Q: What surface does the binder cover on its target, the Hypervirulence associated protein TUDOR domain-containing protein?

A: A patch of strands and loops where lysines and arginines lie among threonines, small nonpolar residues and a few acids. All structures and outcomes here are computed, with none measured in an assay.

Q: The target sequence is: MTDGEKSLKKGDKVTWRSHGEDVHGTVQQKITKRTEAAGRTVAASPDDPQYRVKSDKSGRDAVHKPGALRHD

The starting binder, an antibody Fv, is: VH: EVKLDETGGGLVQPGRPMKLSCVASGFTFSKNLMNWVRQSPEKGLEWVAQITTEIDDYETYYSDSVKGRFTISRDDSKSSVYLQMNNLRAEDMGIYYCTSDGRNDTYWGQGTLVTVSA VL: DVVMTQTPLSLPVSLGDQASISCRSSQSLLDDLGITFLHWYLQKPGQSPKLLIYKVSNRFSGVPDRFSGSGSGTDFTLKISRVEAEDLGVYFCSQLLELPITFGGGTKLEIK

How are residues identified?

A: Numbering is sequential along each chain. Binder residues are marked heavy or light, and the others belong to the target. Each step is compared with the baseline, the best design so far.

Q: Is light Asp31Asn, in CDR-L1, harmful or helpful?

A: Neither, by prediction. The amide keeps the hydrogen bond to Thr35 and adds one to the backbone of Arg34, but packing on Thr35 and some heavy-chain contact with Ala43 are lost. The charge seems dispensable here. The baseline keeps aspartate.

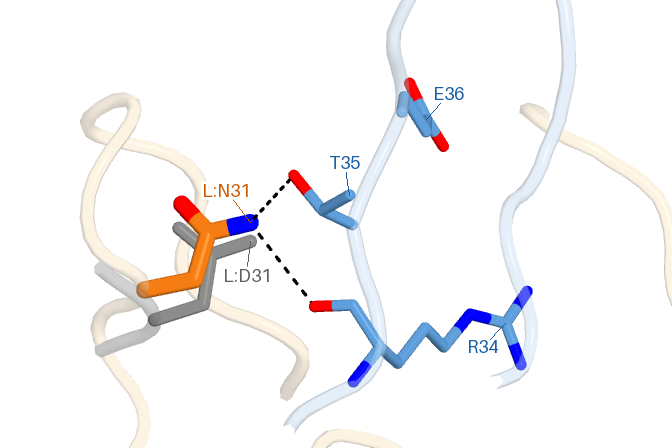
Light Asp31Asn beside Arg34, Thr35 and Glu36, with the old side chain gray, the new one orange and target residues blue. Dashes in these pictures mark polar contacts in a single prediction; the discussion ignores those that don't recur across predictions.

Q: How does heavy Gly102Asp, in CDR-H3, affect the thermodynamic favourability of binding?

A: It is predicted to be essentially unaffected. Glycine only grazes Arg34 and Thr41, and aspartate grazes just Thr41, finding no charged partner. The backbone of heavy Arg103 gains a hydrogen bond to Thr41, to no evident benefit. Glycine stays.

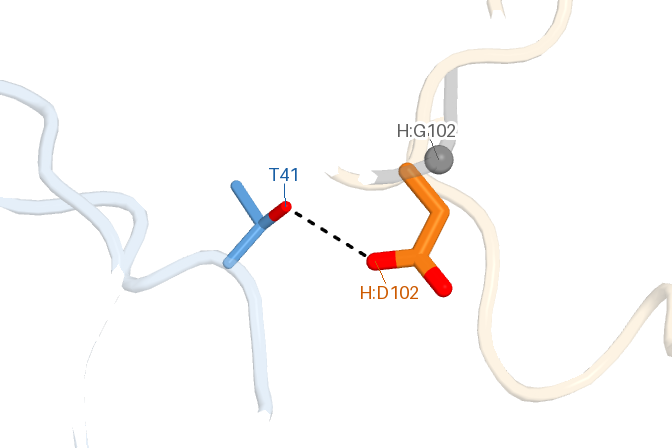
Heavy Gly102Asp next to Thr41.

Q: Does light Leu33Phe, in CDR-L1, strengthen binding?

A: No, predicted binding stays about the same. Leucine rests against Gln29 and Thr35, and the larger ring also reaches Ile31 and Arg52. There appears to be room for bulk but little reward, so the baseline stands.

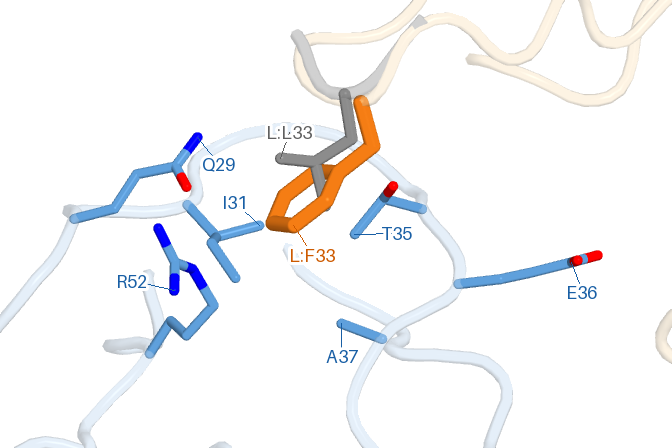
Light Leu33Phe among Gln29, Ile31, Thr35 and Arg52.

Q: Does binding survive light Leu33Met intact?

A: Yes, intact in the model, and no better. Methionine keeps Thr35 and trades Gln29 for Arg52. Packing on Thr35 is common to leucine, phenylalanine and methionine, which suggests the surrounding contacts are interchangeable. Leucine remains.

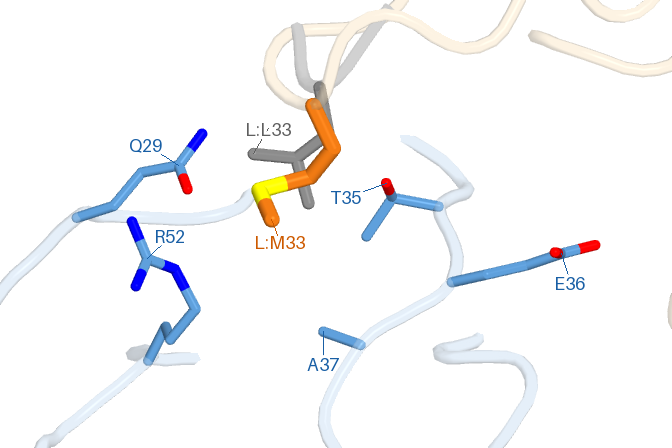
Light Leu33Met near Gln29, Thr35 and Arg52.

Q: Is heavy Asp57Glu, in CDR-H2, harmful or helpful?

A: Neither, according to the prediction. The longer acid still lies against Lys65 but loses the salt bridge, and heavy Thr52 slips off Ala43. Heavy Glu59 also pairs with Lys65, which may cushion the loss. The replacement is not kept.

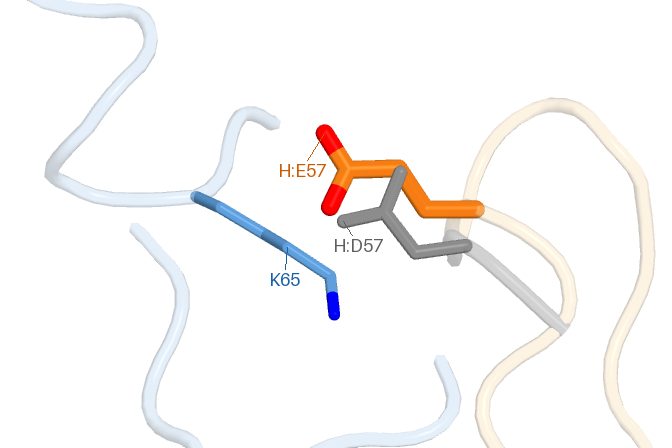
Heavy Asp57Glu beside Lys65.

Q: How does heavy Arg103Leu, in CDR-H3, affect the favourability of binding?

A: It goes up in the prediction. Arginine packs against Glu36, Gly39 and Arg40 without forming a salt bridge. Leucine keeps the Glu36 and Arg40 contacts, and plausibly helps by removing a positive charge beside Arg40. Elsewhere, light Asp32 gains hydrogen bonds with Gln29 and the Thr32 backbone, while light Glu98 loses its salt bridge to Lys33. This becomes the baseline.

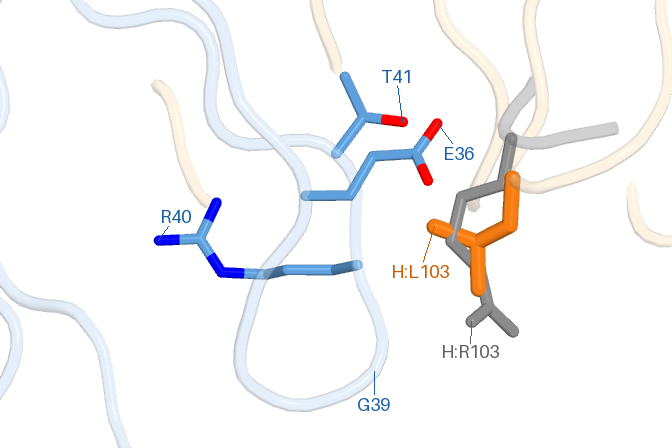
Heavy Arg103Leu against Glu36, Gly39 and Arg40.

Q: Does light Leu96Phe, in CDR-L3, strengthen binding?

A: No, predicted binding gets weaker. Leucine's packing on Arg34 gives way to a hydrogen bond from the phenylalanine's backbone. Light Asp32 loses its new hydrogen bonds, and light Leu33 leaves Gln29. The rigid ring may be displacing the neighbouring CDR-L1, so leucine stays.

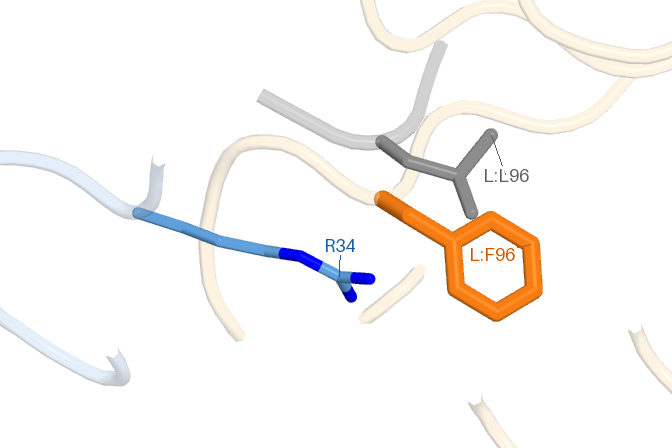
Light Leu96Phe beside Arg34.

Q: Does binding survive light Leu97Val, in the same loop, intact?

A: Yes, and it is predicted to improve. Valine still packs on Lys33 and adds a backbone-to-backbone hydrogen bond with Arg34. Light Leu30 gains a backbone hydrogen bond to Lys33, light Asp32 meets Ile31 and heavy Leu33 settles on Ala43, though light Ile35 leaves Glu36. A shorter side chain probably lets the backbones approach more closely. Valine joins the baseline.

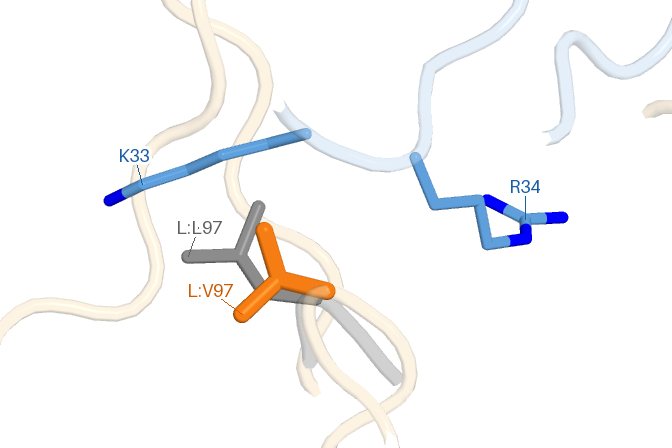
Light Leu97Val beside Lys33 and Arg34.

Q: Is light Asp32Trp, in CDR-L1, harmful or helpful?

A: Very harmful, the prediction says. Aspartate packs on Ile31 and hydrogen-bonds to Thr32, to the backbones of Thr32 and Lys33, and through its own backbone to Gln29. With tryptophan, the model cannot place the binder reliably, so no new contacts can be described. A large ring presumably cannot fit this polar network. The baseline stands.

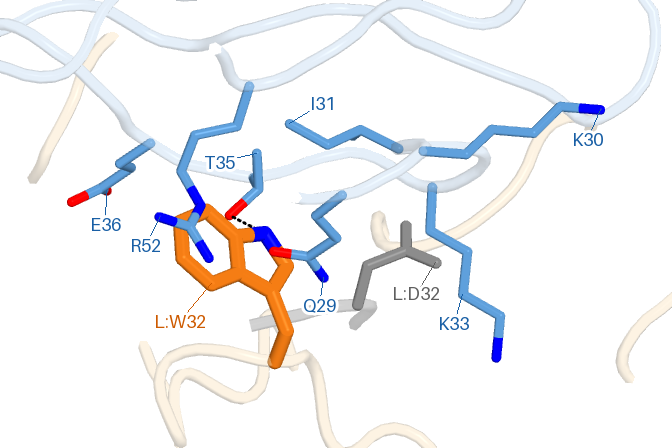
Light Asp32Trp near Gln29, Lys30, Ile31 and Lys33.

Q: How does light Asp32Gln affect the favourability of binding?

A: It goes down in the model. Glutamine preserves aspartate's contacts and even reaches the Lys30 backbone. However, light Leu30 and light Val97 lose contact with Lys33 and heavy Leu33 leaves Ala43, while light Ile35 regains Glu36. The extra length may shift the binder, or the negative charge may matter near these lysines. Aspartate stays.

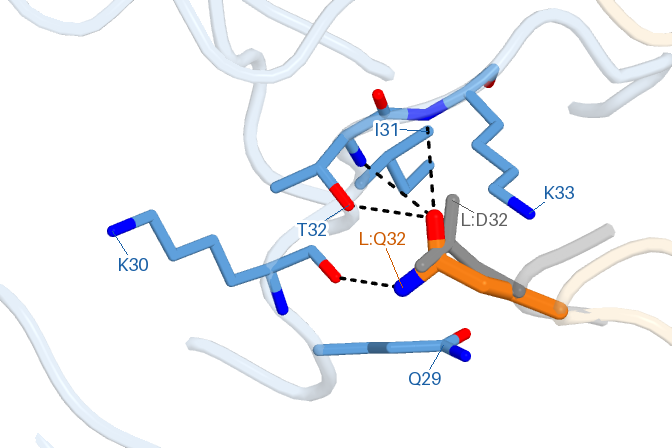
Light Asp32Gln along Gln29, Lys30, Ile31, Thr32 and Lys33.

Q: Does light Leu33Pro strengthen binding?

A: No, predicted binding gets much weaker. Proline hardly reaches Thr35, where leucine packs. Light Leu30 loses its bond to Lys33, and heavy Thr52 and heavy Asp56 lose contact with Ala43. New packing on Lys33, Arg34 and Glu36 does not compensate. Since phenylalanine and methionine are tolerated, proline's short reach and constrained backbone are the likely problems. It is dropped.

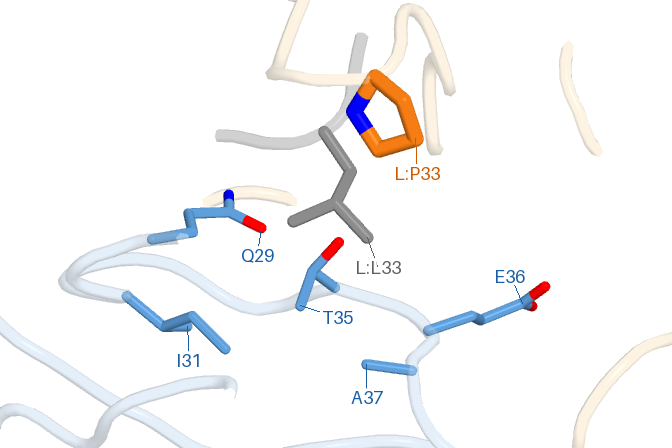
Light Leu33Pro near Gln29, Ile31 and Thr35.

Q: Does binding survive heavy Leu33Asp, in CDR-H1, intact?

A: No, it is predicted to weaken sharply. Leucine covers Thr41 and Ala43, whereas the aspartate design yields no dependable bound arrangement. Burying a charge against these small, uncharged residues would probably be costly, even on a surface this basic. Leucine is retained.

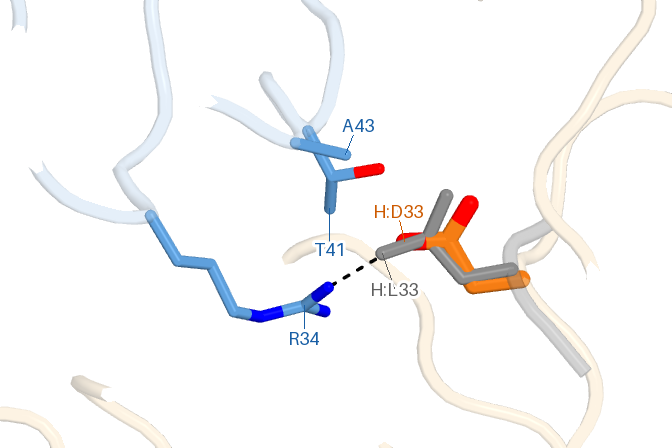
Heavy Leu33Asp near Arg34, Thr41 and Ala43.

Q: Is light Leu96Met harmful or helpful?

A: Neither, as modelled. In this baseline leucine only brushes Arg34, and methionine does likewise. A flexible chain seems to fit where phenylalanine's ring is disruptive, but it adds nothing, so the baseline is unchanged.

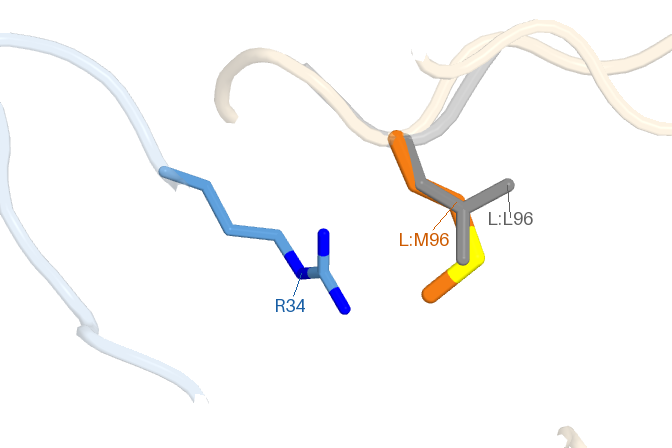
Light Leu96Met beside Arg34.

Q: How does heavy Glu59Asp, in CDR-H2, affect the favourability of binding?

A: It is predicted to go up. Glutamate forms a salt bridge with Lys65 but also sits close to the negative Asp48. The shorter aspartate keeps the bridge without that close approach, which probably relieves repulsion. It is carried into the baseline.

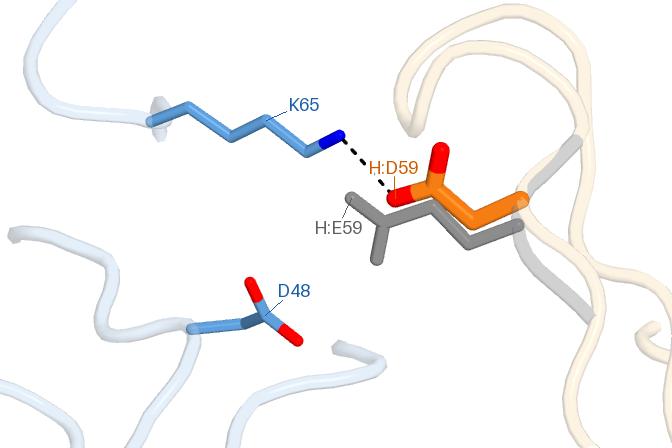
Heavy Glu59Asp with Asp48 and Lys65.

Q: Does light Asp32Gln strengthen binding on this baseline?

A: No, predicted binding gets weaker again. Glutamine keeps the local network and adds the bond to the Lys30 backbone, and light Ile35 touches Glu36. But heavy Leu33 and heavy Thr52 leave Ala43, and heavy Leu103 loses a contact with Gly39. An added hydrogen bond apparently cannot offset a poorer fit elsewhere, so aspartate remains.

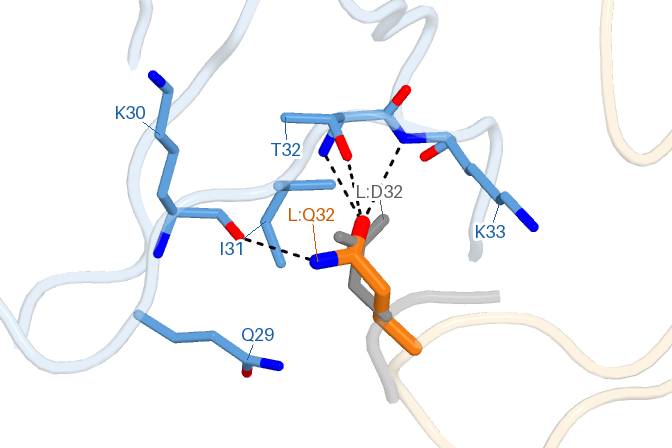
Light Asp32Gln with Gln29, Lys30, Ile31, Thr32 and Lys33.

Q: Does binding survive light Val97Thr intact?

A: Yes, predicted binding is about the same. Threonine has nearly valine's shape and keeps both the packing on Lys33 and the backbone bond with Arg34. Light Glu98 regains its salt bridge to Lys33, while light Leu96 loses packing on Arg34. Size seems to matter more than polarity here. The baseline keeps valine.

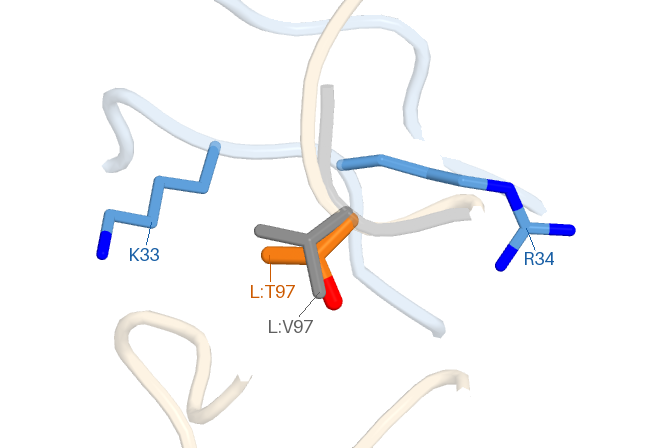
Light Val97Thr beside Lys33 and Arg34.

Q: Which design comes out best overall?

A: The one carrying heavy Glu59Asp/Arg103Leu and light Leu97Val. It is predicted to bind far better than the start, with moderate confidence in the modelled interface. Its sequence is: VH: EVKLDETGGGLVQPGRPMKLSCVASGFTFSKNLMNWVRQSPEKGLEWVAQITTEIDDYDTYYSDSVKGRFTISRDDSKSSVYLQMNNLRAEDMGIYYCTSDGLNDTYWGQGTLVTVSA VL: DVVMTQTPLSLPVSLGDQASISCRSSQSLLDDLGITFLHWYLQKPGQSPKLLIYKVSNRFSGVPDRFSGSGSGTDFTLKISRVEAEDLGVYFCSQLVELPITFGGGTKLEIK

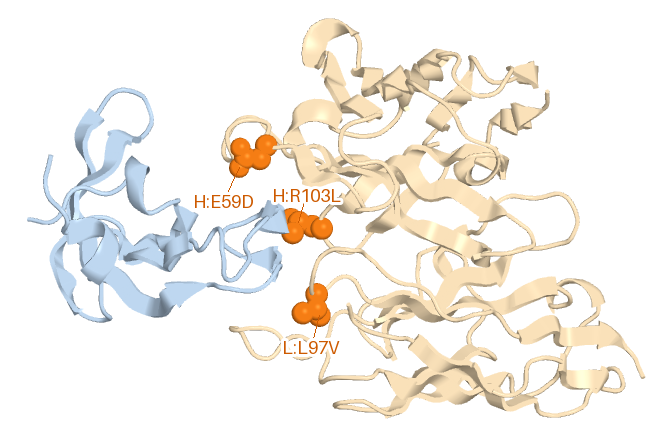
The whole final complex, with the target pale blue, the binder pale orange and side chains that differ from the start as orange spheres.

Q: What does this target want from a binder?

A: The predictions favor short acids placed precisely against its basic surface. Aspartate at heavy 59 reaches Lys65 while avoiding Asp48, and aspartate at light 32 fits the loop around Thr32 and Lys33. Heavy Asp56 with Arg40, heavy Asp101 with Arg34 and light Lys55 with Glu36 also form salt bridges, and light Phe37 lies across Arg34 to Glu36, though no step tests these positions.

Between the charges, the predictions favor leucine at heavy 33 over Thr41 and Ala43, leucine at heavy 103 against Glu36 and Arg40, and a sizeable nonpolar side chain at light 33 on Thr35. Light 97 does best with a small branched residue, valine or threonine, whose backbone can bond with that of Arg34.

They weigh against an acid at heavy 33, arginine at heavy 103, proline at light 33, phenylalanine at light 96, and glutamine or especially tryptophan at light 32. An extra local contact is a poor guide when the rest of the interface loosens.